# Designing a minibinder against a But2 domain protein

The target is the ubiquitin 3 binding protein But2 C-terminal domain-containing protein from Pleosporales.

Target sequence: MQSLSGFLLGSATFFGFTFALPTSPLVTLDRRACSTVYPTSMIEVTPFYAGRTDRDFCVDSTKVRYAHFDIPSNAIGACQLEFIFPKGYSIGNVESSQLNVWKTDRPFDTINDTWSSSPQTTTHFGTVTLKSKPSEEARIIVNSGDCKSMRDFKFTIAENNRDATIAYEQQYPMTGPVAGMRIVHSC

Starting binder: SKEAEERILKKLEKKYPMDVPYFNRLRHMKHRGLPMTAEQLAAYYINAERAKAGLKEYKEALKELAKQ

All structures and binding outcomes here are computed, and none has been tested experimentally.

## Round 1: M18F

Problem: How does M18F compare in affinity with the running best, the starting binder?

Solution: It is predicted to fall short. The binder's loop residue Met18 packs against the target's Phe48, as does phenylalanine. The flexible methionine may fit better than a rigid ring.

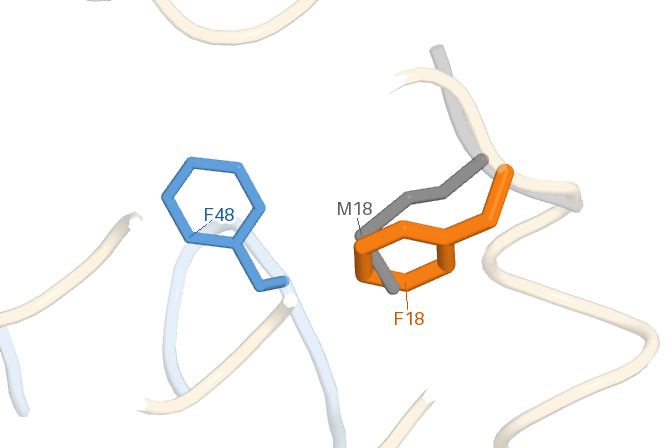
M18F beside the target's Phe48, with the old side chain gray, the new one orange and target residues blue. Only one of the repeated predictions is pictured each time, with dashes for its possible hydrogen bonds; the text counts only contacts that most of the models share.

## Round 2: L9Y

Problem: Does L9Y help or harm binding?

Solution: It harms predicted binding. Leu9, in the binder's first helix, rests on the target's Pro47. Tyrosine keeps that contact and reaches Trp115, while the binder's Lys63 shifts from the target's Asp163 to Arg162. The extra bulk perhaps unsettles the fit.

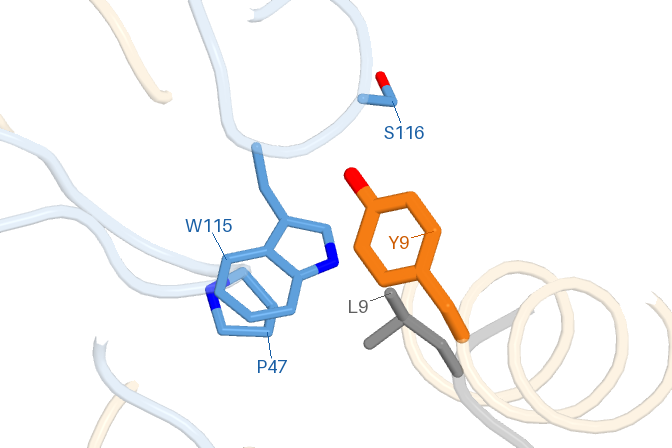
L9Y with the target's Pro47, Trp115 and Ser116.

## Round 3: Y58T

Problem: What does Y58T do to target engagement?

Solution: Weaker engagement is predicted. Tyr58, in the binder's third helix, lies against the target's Pro47 and Thr62. Threonine reaches only Thr62, suggesting that the ring's cover of the proline matters.

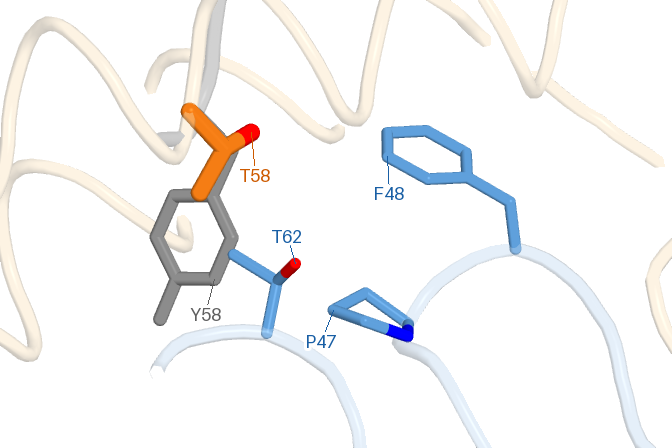
Y58T with the target's Pro47, Phe48 and Thr62.

## Round 4: N24W and L55E

Problem: With N24W and L55E, is binding tightened or loosened?

Solution: Greatly loosened, by prediction, with no reliable bound arrangement. The binder's Asn24, in the second helix, packs on the target's Tyr49 and Ala50 and hydrogen-bonds to the Ala50 backbone. Its Leu55, in the third, covers target residues Thr46 through Tyr49. Losing that bond or burying a charge could each be responsible.

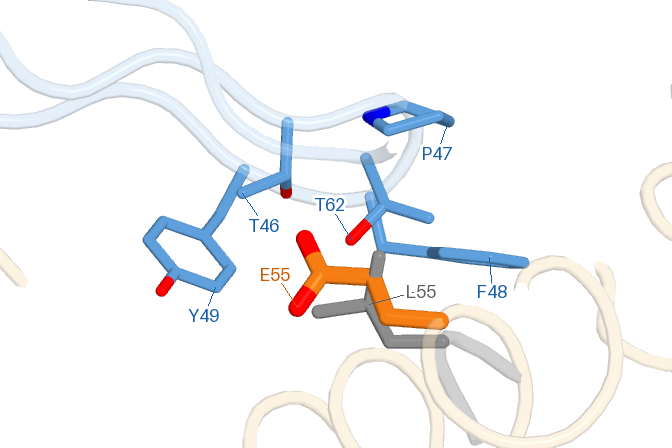
L55E laid onto the earlier design's pose, with the target's Thr46, Pro47, Phe48, Tyr49 and Thr62.

## Round 5: A51D

Problem: How does A51D compare with the running best?

Solution: Its predicted affinity falls far short, and its placement becomes uncertain. Ala51, in the binder's third helix, sits against the target's Phe48. Aspartate probably brings unwelcome size and charge to a snug, nonpolar spot.

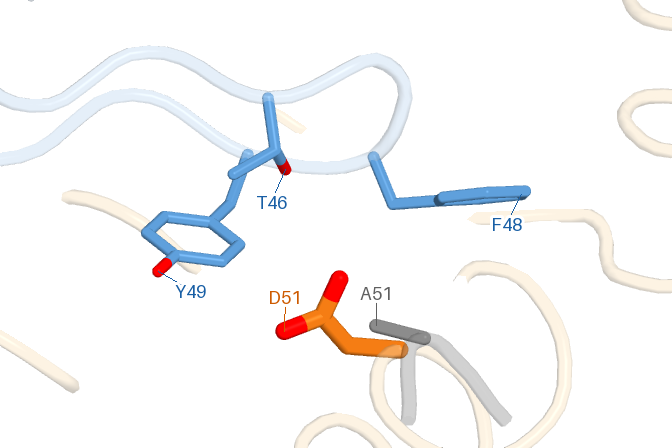
A51D with the target's Thr46, Phe48 and Tyr49.

## Round 6: L9N

Problem: Is L9N a help or a hindrance?

Solution: A severe hindrance to predicted binding. The binder trades Leu9's packing on the target's Pro47 for a hydrogen bond to Ser116. Together with the tyrosine result, this suggests a preference for a medium-sized hydrophobic side chain.

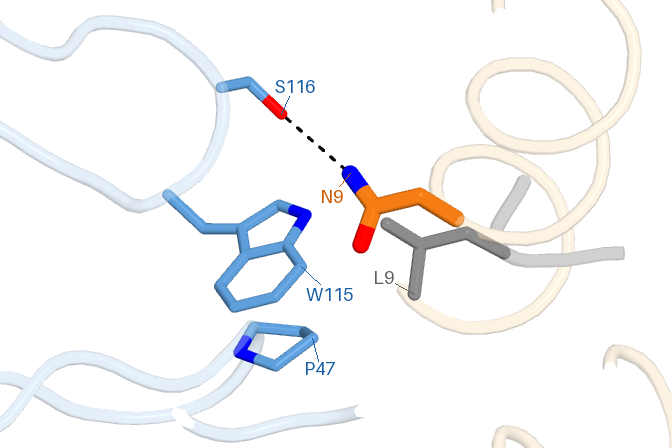
L9N with the target's Pro47, Trp115 and Ser116.

## Round 7: A66S

Problem: What follows from A66S for target engagement?

Solution: Little change is expected. Ala66, late in the binder's third helix, has no lasting target contact, and serine only grazes the target's Arg162. The starting binder remains the running best.

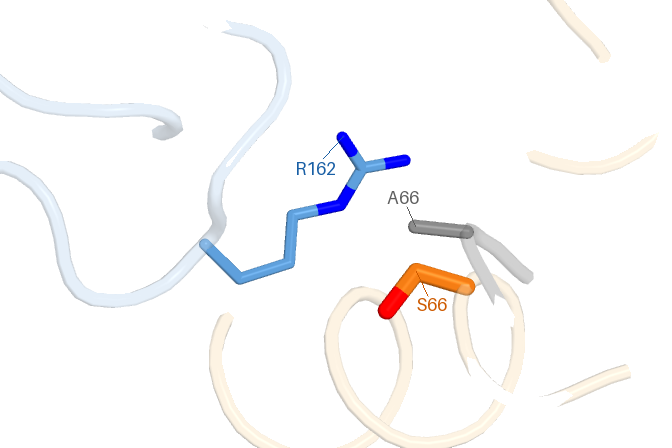
A66S near the target's Arg162.

## Round 8: P21K

Problem: Does P21K tighten or loosen binding?

Solution: It tightens modelled binding and is carried forward into a new running best. Pro21, early in the binder's second helix, only brushes the target's Ile111 and Thr114. Lysine packs against Asn112 and Thr114, its length and polar tip plausibly suiting this polar loop.

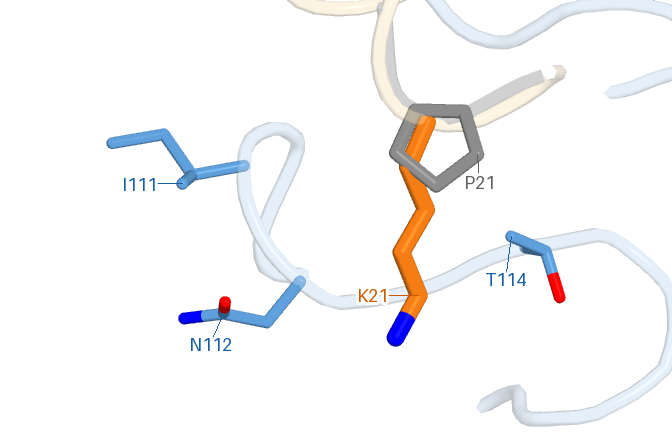
P21K with the target's Ile111, Asn112 and Thr114.

## Round 9: E5A

Problem: How does E5A measure up to the running best?

Solution: It matches closely in predicted affinity and is not kept. Glu5, in the binder's first helix, forms a salt bridge with the target's Arg162, which alanine gives up. Such pairs often add little when water competes for both charges.

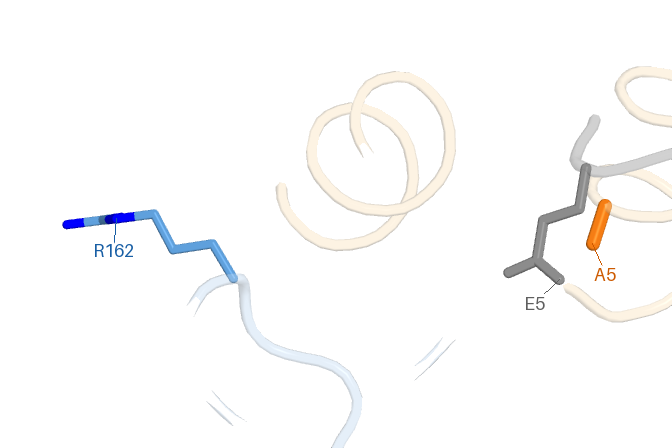
E5A near the target's Arg162.

## Round 10: H28Y and E60K

Problem: Do H28Y and E60K help or harm?

Solution: Neither, really, according to the prediction, and both are dropped. These positions, in the binder's second and third helices, make no steady target contact before or after substitution.

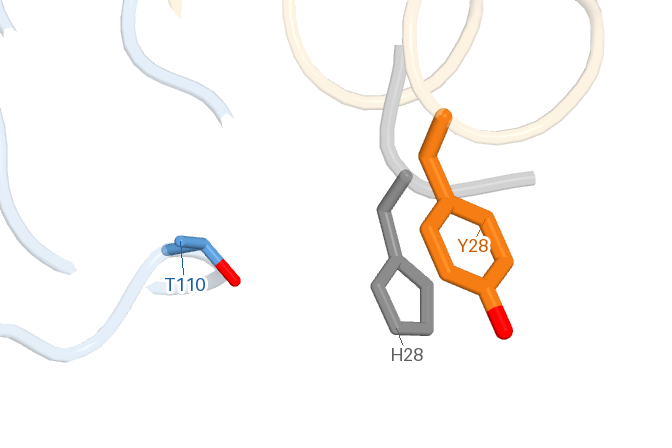
H28Y near the target's Thr110.

## Round 11: A51Y and K63R

Problem: What consequence do A51Y and K63R have for engagement?

Solution: Much weaker engagement is predicted, with no dependable placement. The binder's Ala51 sits against the target's Phe48, and its Lys63 packs on Arg162 and Asp163, forming a salt bridge with the latter. Arginine preserves the charge, so crowding by tyrosine is the likelier cause, though neither substitution is isolated.

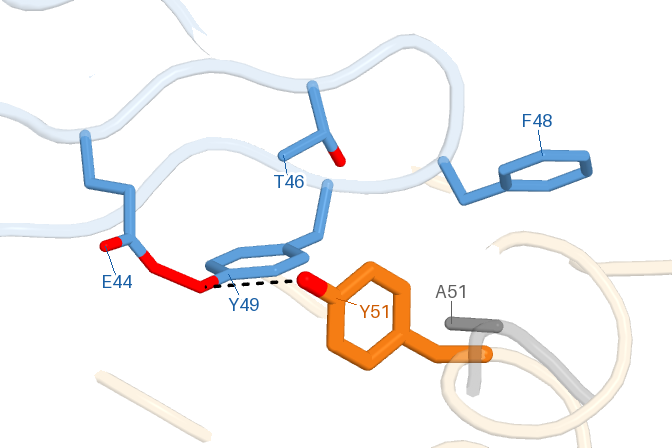
A51Y with the target's Glu44, Thr46, Phe48 and Tyr49.

## Round 12: L12I and H31R

Problem: With L12I and H31R, is binding tighter or looser?

Solution: Tighter, by prediction, and both join Lys21 in the running best. In the binder's first helix, Ile12 packs on the target's Phe48, which leucine only skimmed. In the second, Arg31 turns histidine's faint contact with the target's Arg52 into packing and a backbone hydrogen bond, despite the like charges. The binder's Arg27 also gains a salt bridge with the target's Glu44. Neither substitution can be credited alone.

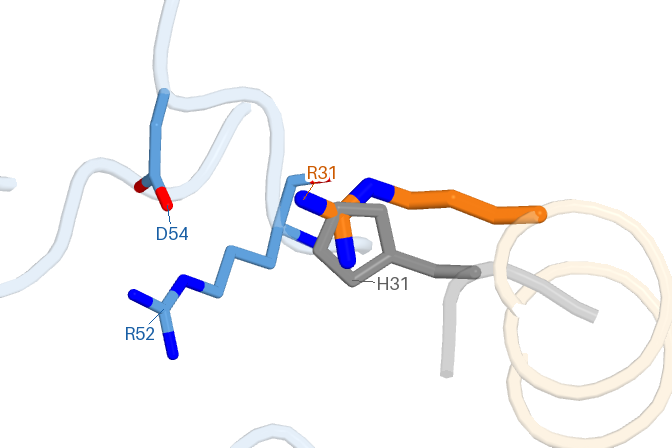
H31R with the target's Arg52 and Asp54.

## Round 13: M18F and Q40E

Problem: How does a variant with M18F and Q40E compare with the running best?

Solution: It falls far short in predicted affinity. The binder's Phe18 still meets the target's Phe48, and position 40, in the third helix, stays out of steady contact. The binder's Arg27 loses its bridge to the target's Glu44, but the contacts hardly explain so large a drop.

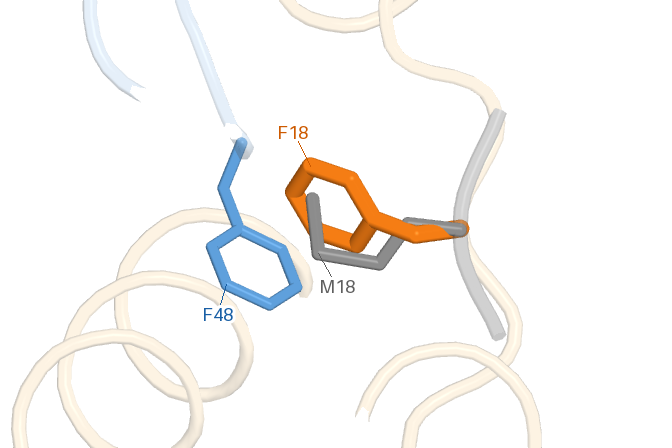
M18F, in the variant with Q40E, beside the target's Phe48.

## Round 14: M18F

Problem: Does M18F alone help or harm this running best?

Solution: It harms predicted binding. The binder's Phe18, joined by Leu9, packs on the target's Phe48, and the bridge to the target's Glu44 again disappears. The milder drop suggests that Q40E added to the previous round's loss.

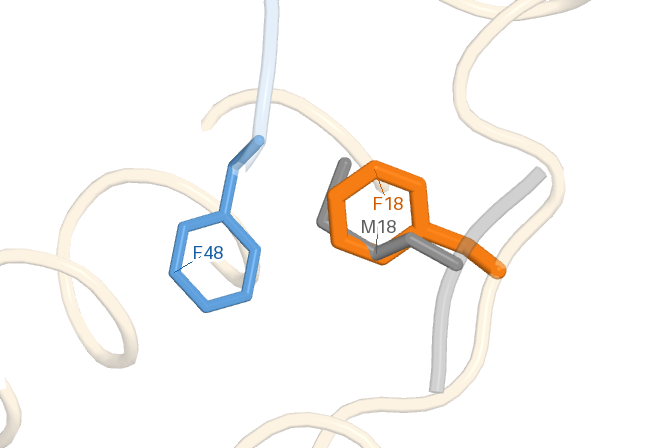
M18F beside the target's Phe48.

## Round 15: R27P and Y58F

Problem: How do R27P and Y58F affect engagement?

Solution: It is predicted to weaken sharply, leaving the binder's position unresolved. The binder's Arg27 pairs with the target's Glu44 and packs on Tyr49. Proline cannot form that bridge and may distort the second helix. That seems more disruptive than removing the hydroxyl from the binder's Tyr58, though the two are not separated.

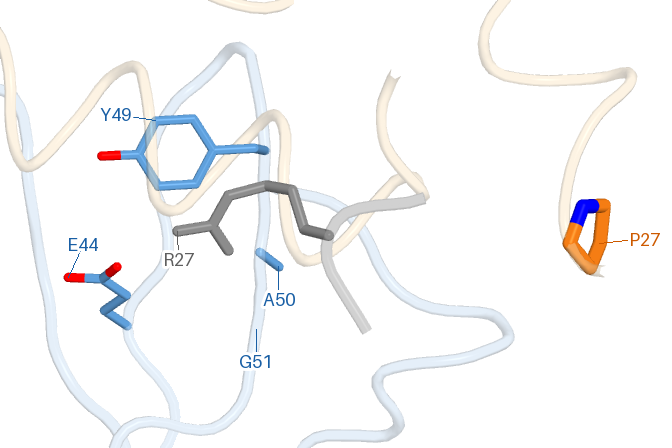
R27P laid onto the earlier design's pose, with the target's Glu44, Tyr49, Ala50 and Gly51.

## Round 16: K21P and R31K

Problem: Do K21P and R31K tighten or loosen binding?

Solution: Seemingly neither, in the prediction, so the running best stands. The binder's Pro21 gives up lysine's packing on the target's Asn112 and Thr114 and its hydrogen bond to the Asn112 backbone. Its Lys31 retains the bond to the target's Arg52 backbone, without the packing or close like charge. Either the effects offset or Lys21 now matters less.

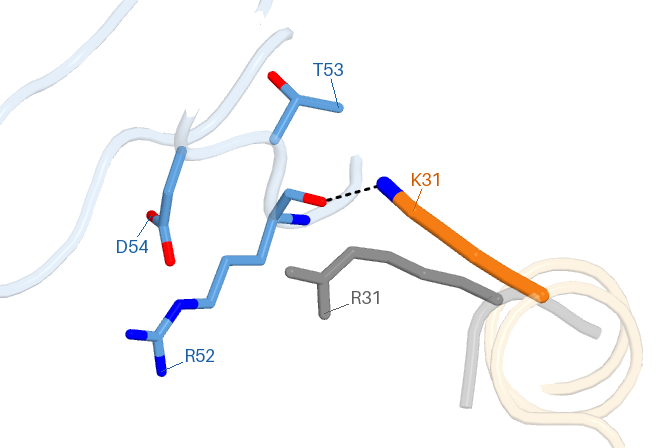
R31K with the target's Arg52, Thr53 and Asp54.

## Round 17: E13L

Problem: How does E13L stand against the running best?

Solution: Predicted affinity is about equal, and it is not adopted. Glu13, in the binder's first helix, grazes the target's Pro47, whereas leucine packs on Phe48. That ring may already be covered well enough.

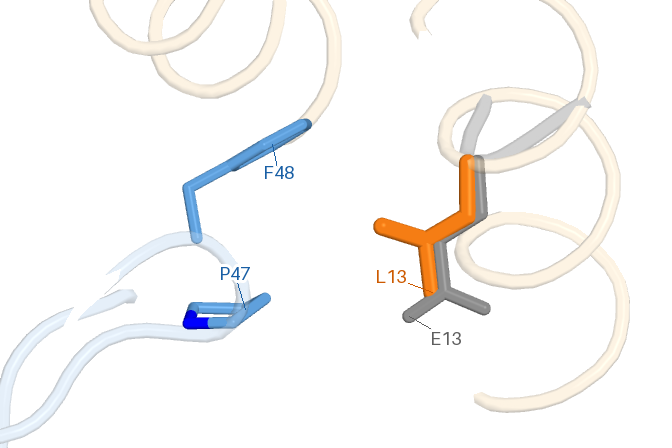
E13L with the target's Pro47 and Phe48.

## Round 18: L62A

Problem: Does L62A help or harm binding?

Solution: It greatly harms predicted binding. Leu62, in the binder's third helix, lightly touches the target's Ser61, Thr62 and Arg162. Alanine only brushes Asn161, and the binder's Glu5 loses its salt bridge. These changes seem too small to explain the loss, so leucine may also support the binder's fold.

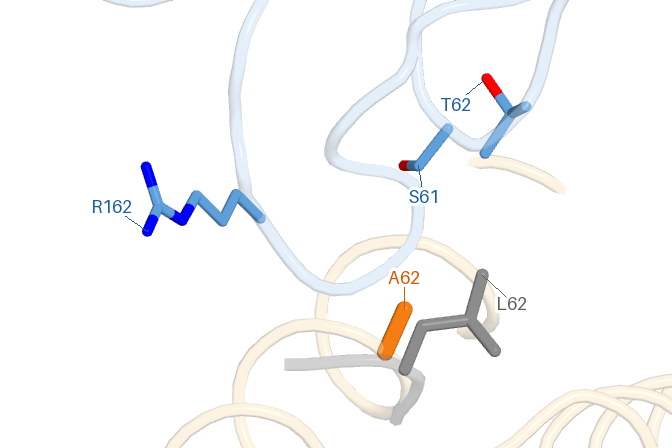
L62A with the target's Ser61, Thr62 and Arg162.

## What this target wants from a binder

The best design overall carries L12I, P21K and H31R and is predicted to bind better than the starting binder.

Final sequence: SKEAEERILKKIEKKYPMDVKYFNRLRHMKRRGLPMTAEQLAAYYINAERAKAGLKEYKEALKELAKQ

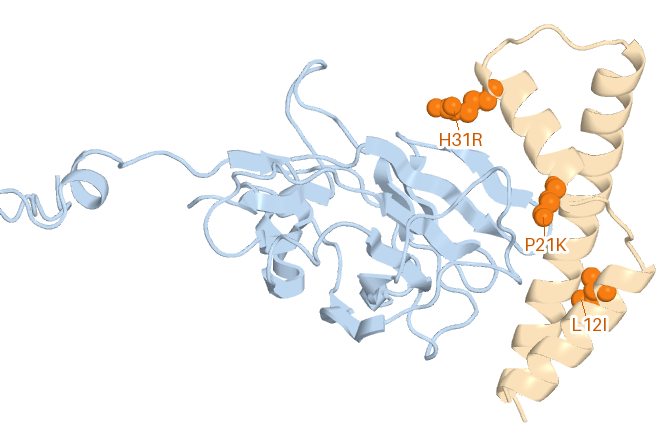
The final complex, with the target pale blue, the binder pale orange and the changed side chains as orange spheres.

The predictions favor a fitted hydrophobic surface around the target's Pro47, Phe48 and Tyr49. On the binder, that means a medium-sized aliphatic residue at 9, flexible methionine at 18, small alanine at 51 and an aromatic ring at 58. Ile12, Tyr16, Val20, Phe23 and Leu55 complete the patch, and nearby Leu62 is worth keeping.

Around it, they favor polar binder side chains that reach the target's backbone: Asn24 to Ala50, arginine or lysine at 31 to Arg52, and, less consistently, Lys21 to Asn112. The binder's Arg27, Lys59 and Lys63 pair with the target's Glu44, Asp60 and Asp163, though none is substituted alone, while its Glu5 appears dispensable.

The predictions argue against charge or a polar amide in the hydrophobic patch, large rings at binder positions 9, 18 and probably 51, shortening residues 58 or 62, and probably proline at 27. An added contact does not by itself improve predicted binding.